# A nanobody at the helix end of a PTS IIAB component

A methionine near the end of a helix marks this site on the PTS system IIAB component of Lacticaseibacillus paracasei. It offers a binder both a flexible, nonpolar side chain and backbone available for hydrogen bonding.

Target sequence: MAIIIVGHGNMPDAAKFSIKMITGLEENIFAVSLTPDQGNEDLQRQLDEILTQNTETTRWLIFTDLLGGSPNNLVTTHMFQKSGVQIISGFNLPMLLSAVLNPNQSSDQLLKECKRGIKDVIKKLRTVDTDEE

Starting nanobody: QVQLQESGGGLVQAGGSLRLSCAASRSDIRIYSWNWYRQPPGMQRELVATIYGGVFTVYADSVKGRFTISRDRARNTVYLQMNSLKPEDTGVYYCNAYAQFRSTGTSERYWGQGTQVTVSS

All structures and outcomes here are computed, inferred from a model of the interface rather than measured. Numbering runs sequentially along each chain, without an antibody scheme. Each variant is made from, and compared with, the working design, the best one so far.

## CDR3 and the helix end

How would you describe the impact of E108D on binding?

Prediction: Negligible, most likely. The binder's Glu108, in CDR3, has no lasting contact with the target, and neither does the shorter aspartate. The starting nanobody remains the working design.

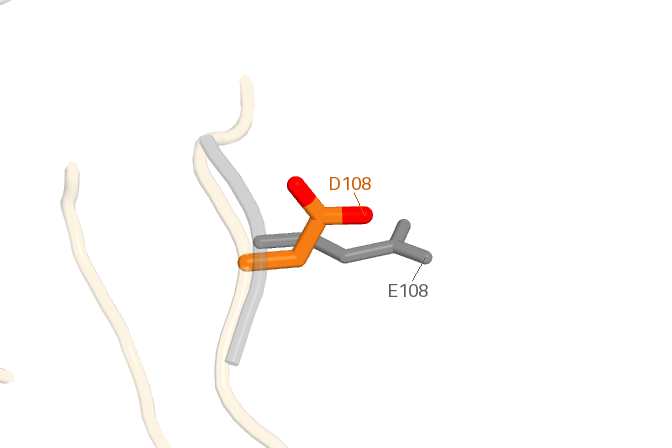
E108D, with the old side chain gray and the new one orange; target residues, blue in these close-ups, are too distant to appear. In every panel, a dashed line is a polar contact in that particular model; the discussion ignores those that don't recur across predictions.

Does R109T reduce the binder's affinity for the target?

Prediction: Yes, sharply. The binder's Arg109, also in CDR3, hydrogen-bonds to the backbone of the target's Lys20 and Met21 and lies against Gly24. With threonine, the model cannot place the binder reliably. Arginine's long, positively charged side chain suits the exposed carbonyls at a helix end, which threonine probably cannot reach.

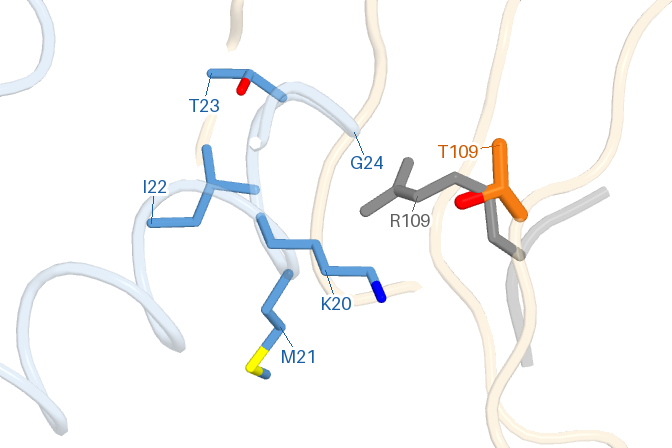
R109T beside target residues Lys20 to Gly24.

## Around the target's Ile22 and Leu101

Is the S33N variant a poorer binder than the working design?

Prediction: Yes, far poorer. The binder's Ser33, in CDR1, touches the target's Ile22 and hydrogen-bonds to its backbone. Asparagine can form hydrogen bonds too, yet no dependable complex emerges, suggesting that space here is tight.

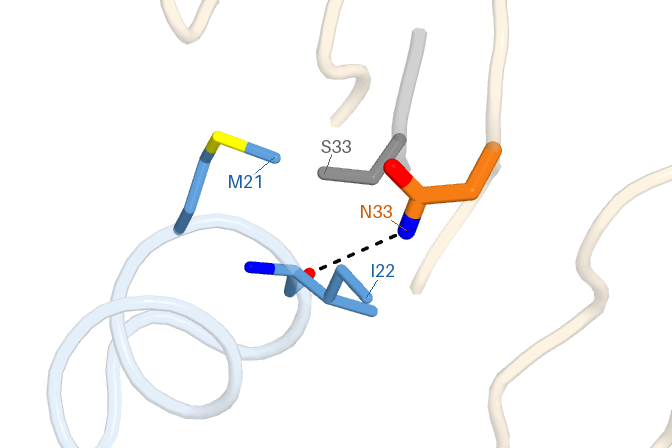
S33N beside the target's Met21 and Ile22.

What is the expected effect of T50I on binding?

Prediction: Stronger binding. The binder's Thr50, in CDR2, only grazes the target's Ile22, Thr23 and Leu101, whereas isoleucine settles against Leu101. The larger, nonpolar side chain seems a better match for that leucine, even though the binder's Asn35 loses some packing with the target's Thr23. T50I joins the working design.

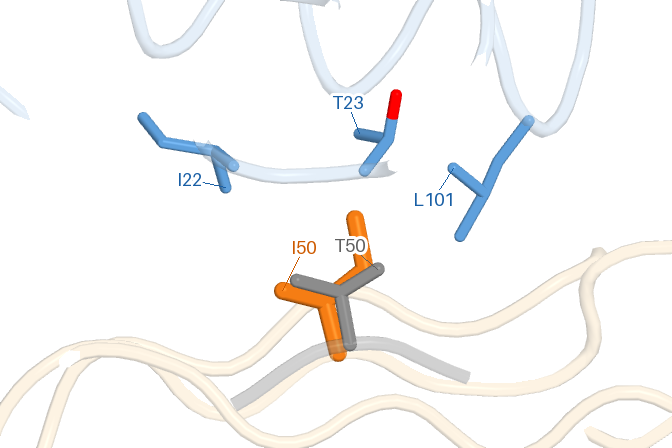
T50I with the target's Ile22, Thr23 and Leu101.

How is S33K likely to affect binding?

Prediction: Very negatively. Serine's hydrogen bond to the target's Ile22 backbone gives way to a long, charged side chain, and the binder's placement becomes uncertain. As with asparagine, crowding is a plausible cause.

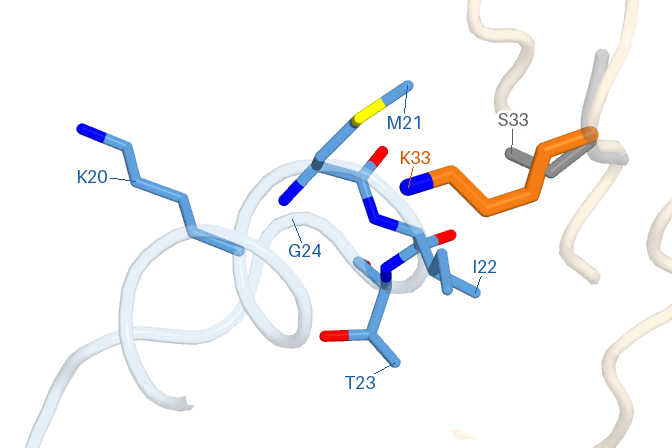
S33K, overlaid on the earlier design's pose, with target residues Lys20 to Gly24.

## The aromatic residues and their neighbours

Does S33A/F56Y/Y98F lower affinity for the target?

Prediction: No, it stays about the same. The binder's Ala33 cannot make serine's hydrogen bond but rests against the target's Ile22. In CDR2, Tyr56 meets the target's Pro94 and Leu97 as phenylalanine did, and in CDR3, Phe98 keeps tyrosine's contact with Met21. Small size may matter more than a hydroxyl at position 33. The working design is unchanged.

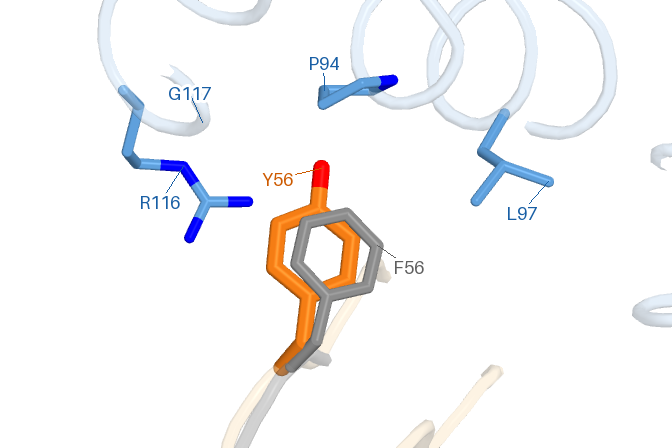
F56Y with the target's Pro94, Leu97, Arg116 and Gly117.

Does the N35D/F56Y/N96V variant bind less well than the working design?

Prediction: Yes, less well. The binder's Asn35, in CDR1, hydrogen-bonds to the backbone of the target's Ile22 and Thr23, while aspartate only brushes them. Tyr56 keeps the target's Pro94 but trades Leu97 for Arg116, and Val96 in CDR3 loses asparagine's faint contact with Thr23.

Nearby, the binder's Ser33 loses its hydrogen bond, Tyr37 leaves the target's Leu25, and Arg109 shifts from Lys20 toward Thr23. N35D is a reasonable suspect, since charged aspartate cannot donate hydrogen bonds to carbonyls, but its effect is not isolated.

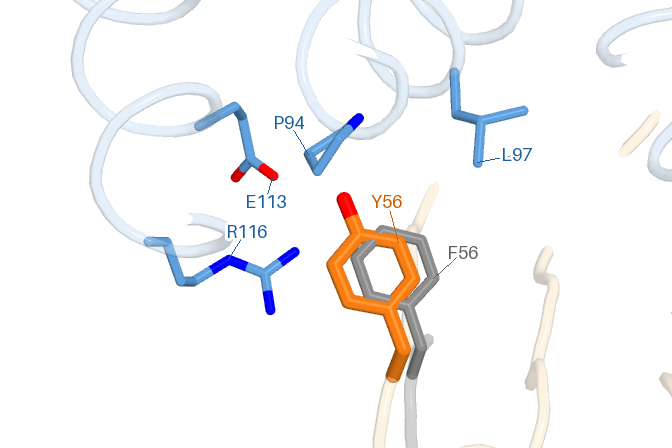
F56Y with the target's Pro94, Leu97, Glu113 and Arg116.

What effect should F56K/Y98T/R109W have on binding?

Prediction: A large loss, with no trustworthy arrangement of the complex. The binder gives up the rings that meet the target's Pro94, Leu97 and Met21, along with the arginine that bonds to the backbone from Lys20 to Ile22. Losing Arg109 could be enough, given R109T, though the other changes may contribute.

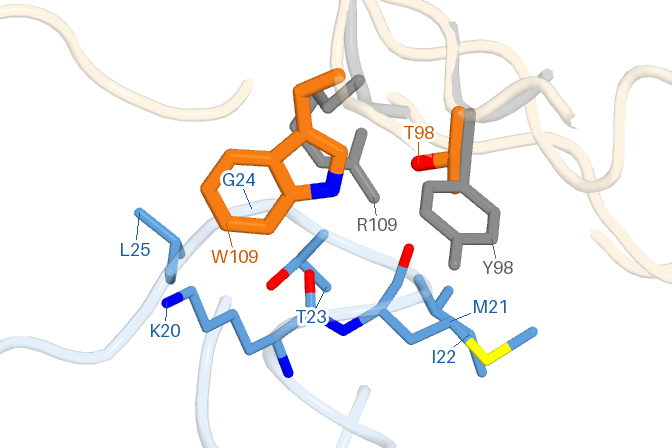
R109W and Y98T, overlaid on the earlier design's pose, with target residues Lys20 to Leu25.

How would you describe the impact of Y98F alone?

Prediction: Probably negligible. Either ring at binder position 98 lies against the target's Met21. Aromatic rings pair well with methionine, and the hydroxyl appears to add little. The working design keeps tyrosine.

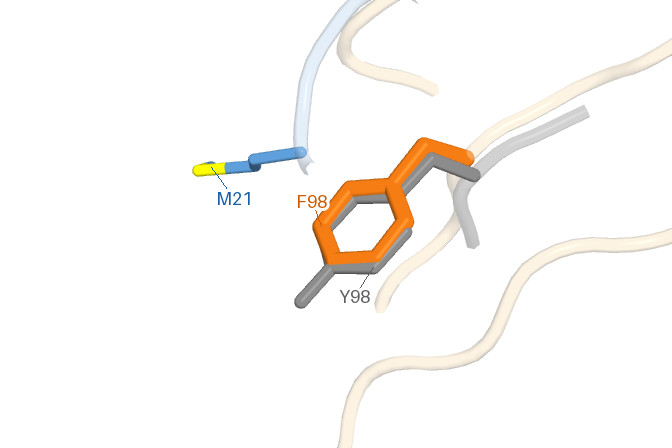
Y98F beside the target's Met21.

Does Y52W/F56P/R109K weaken binding?

Prediction: Yes, greatly, and the model finds no convincing way to seat the binder. Tryptophan enlarges the CDR2 ring that touches the target's Ile22, while proline replaces the ring against Pro94 and Leu97 and constrains the loop. Lysine keeps Arg109's charge but lacks its broad hydrogen-bonding group. Any of these could contribute.

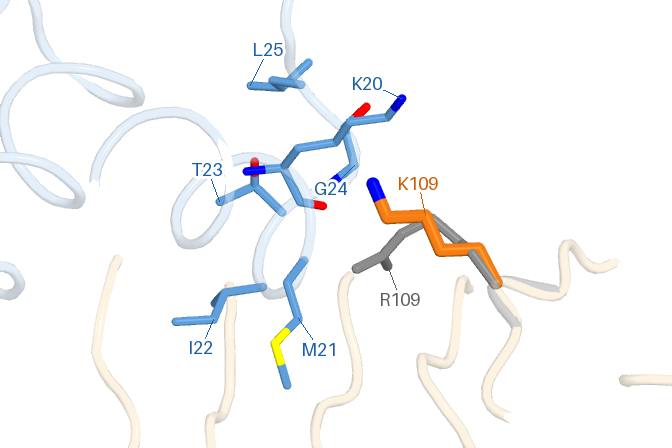
R109K, overlaid on the earlier design's pose, with target residues Lys20 to Leu25.

Is the F56S variant a poorer binder than the working design?

Prediction: No, a roughly equivalent one. Serine gives up the contacts with the target's Pro94 and Leu97. The binder's Thr57 also loses its backbone hydrogen bond to the target's Arg116, and Val58 its contact with Ser98. The binder's Tyr52 now reaches Leu97, which may compensate. The ring at position 56 seems dispensable here, but the change is not kept.

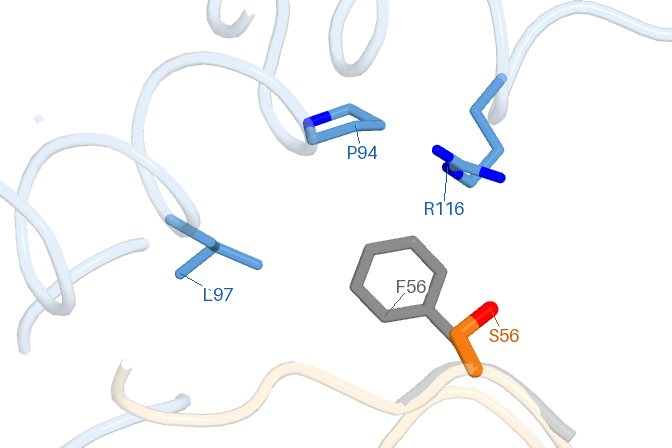
F56S with the target's Pro94, Leu97 and Arg116.

## Along CDR2 and across to CDR3

What is the expected effect of T57W/Y59T/R109L?

Prediction: Much weaker binding, with no reliable placement. The binder's Thr57 and Tyr59 use their backbones to hydrogen-bond to the target's Arg116 and Asn102, respectively, which other side chains could in principle allow. Leucine cannot reproduce Arg109's side-chain hydrogen bonds, making it the likeliest cause, though not an isolated one.

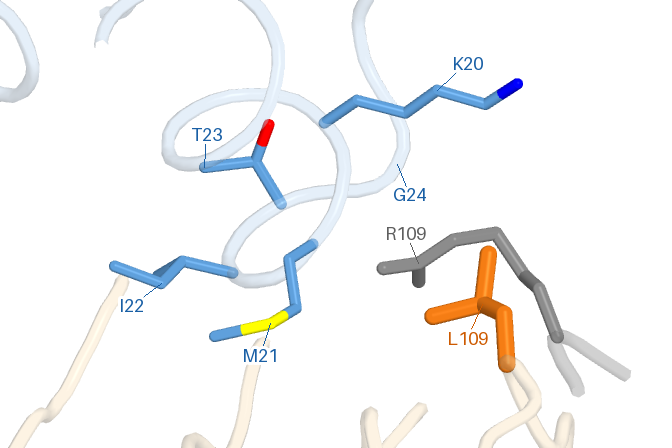
R109L beside target residues Lys20 to Gly24.

What is the likely impact of S33A/Y52A/Y98F on binding?

Prediction: Positive. The binder's Ala33 swaps a hydrogen bond for nonpolar contact with the target's Ile22, which Ala52 only skims where tyrosine pressed against it. Phe98 stays on the target's Met21, and Phe56 shifts from Leu97 to Arg116.

Removing the bulky Tyr52 might let the binder settle better, but Y52A is never tested alone, and the contacts do not clearly explain the gain. All three changes enter the working design.

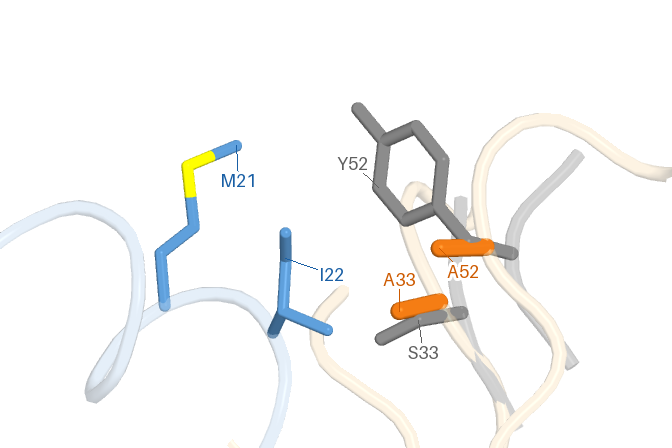
S33A and Y52A with the target's Met21 and Ile22.

Does I50V/T57H/R109D reduce affinity?

Prediction: Yes, severely, leaving the binder's position unresolved. Valine shortens the side chain touching the target's Thr23 and Leu101, and histidine replaces the threonine whose backbone bonds to Arg116. Aspartate at binder position 109 brings negative charge toward the carbonyls of the target's Lys20 and Met21. That mismatch is plausible as a cause, but the changes cannot be separated.

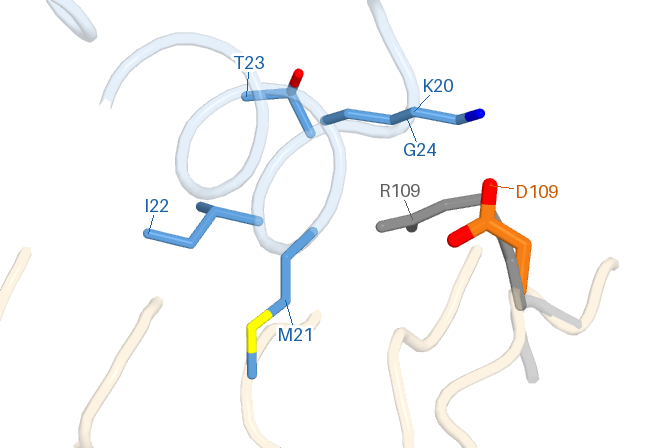
R109D, overlaid on the earlier design's pose, with target residues Lys20 to Gly24.

Is the F56Y/A99L/E108D variant a weaker binder than the working design?

Prediction: No, a stronger one. The binder's Tyr56 keeps the target's Pro94 and touches Gly117 in place of Arg116. CDR3 positions 99 and 108 make no persistent target contact before or after. The binder's framework Lys64 regains a salt bridge to the target's Glu113, seen in the starting design, while Val58 leaves Ser98.

The salt bridge may help, but no single change earns the credit, and F56Y also appears in neutral and poorer variants. All three are carried forward.

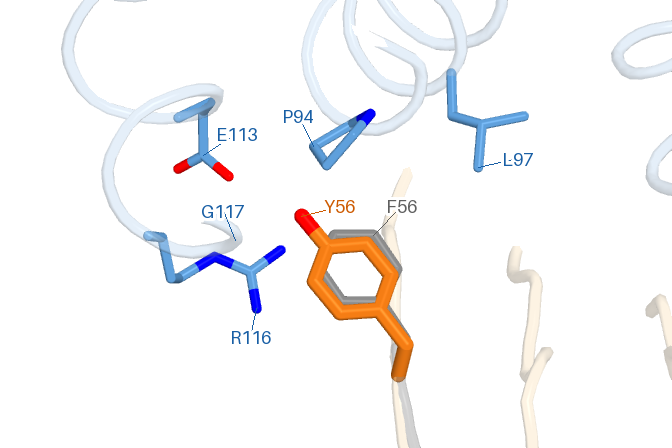
F56Y with the target's Pro94, Leu97, Glu113, Arg116 and Gly117.

What should V55D do to binding?

Prediction: Little or nothing. Neither valine nor aspartate at this CDR2 position stays in contact with the target, so the added charge seems to go unused. The working design keeps valine.

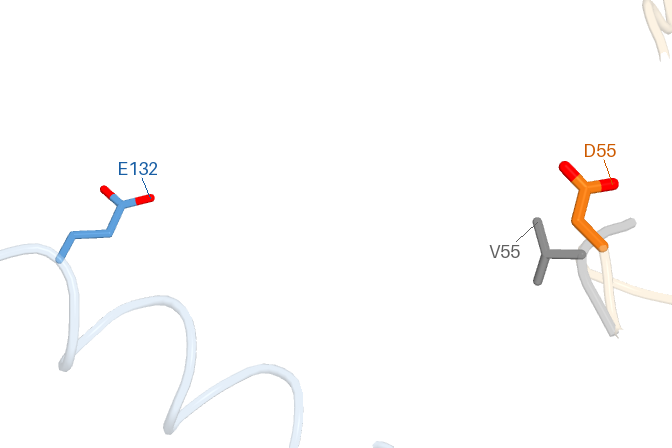
V55D with the target's Glu132.

## The whole interface

The best design carries S33A/T50I/Y52A/F56Y/Y98F/A99L/E108D. It is predicted to bind far better than the starting nanobody, with moderate confidence in the modelled interface.

Final sequence: QVQLQESGGGLVQAGGSLRLSCAASRSDIRIYAWNWYRQPPGMQRELVAIIAGGVYTVYADSVKGRFTISRDRARNTVYLQMNSLKPEDTGVYYCNAFLQFRSTGTSDRYWGQGTQVTVSS

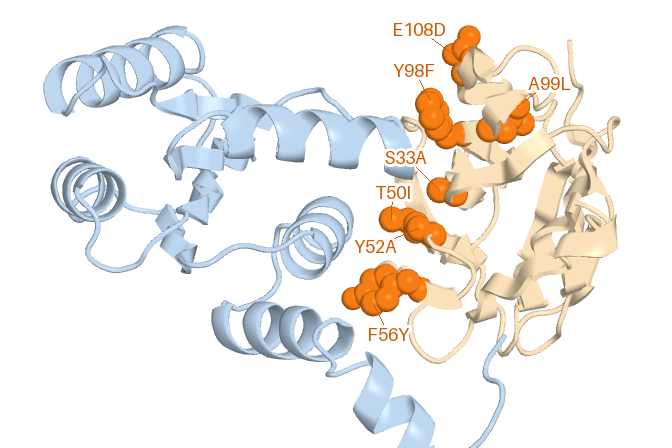
The final complex, with the target pale blue, the binder pale orange and the changed side chains as orange spheres.

The predictions favor a binder that hydrogen-bonds to the target's backbone from Lys20 to Thr23, using Arg109, Asn35 and Tyr37. Arg109 has the strongest support, since every variant replacing it fares far worse, although only R109T tests it alone.

Around those bonds, the model favors nonpolar contact. The binder's Tyr32 and an aromatic ring at 98 meet the target's Met21, and a small residue at 33 fits beside Ile22. Ile50 covers the target's Leu101, alongside Leu47 and Val58. At the edge, the backbones of binder residues 57, 59 and 61 bond to the target's Arg116 and Asn102, and Lys64 pairs with Glu113.

Binder positions 55, 56 and 108 appear more tolerant, and 52 needs no ring in the final setting. The predictions argue against replacing Arg109, against larger side chains such as asparagine or lysine at 33 and, more tentatively, against aspartate at 35.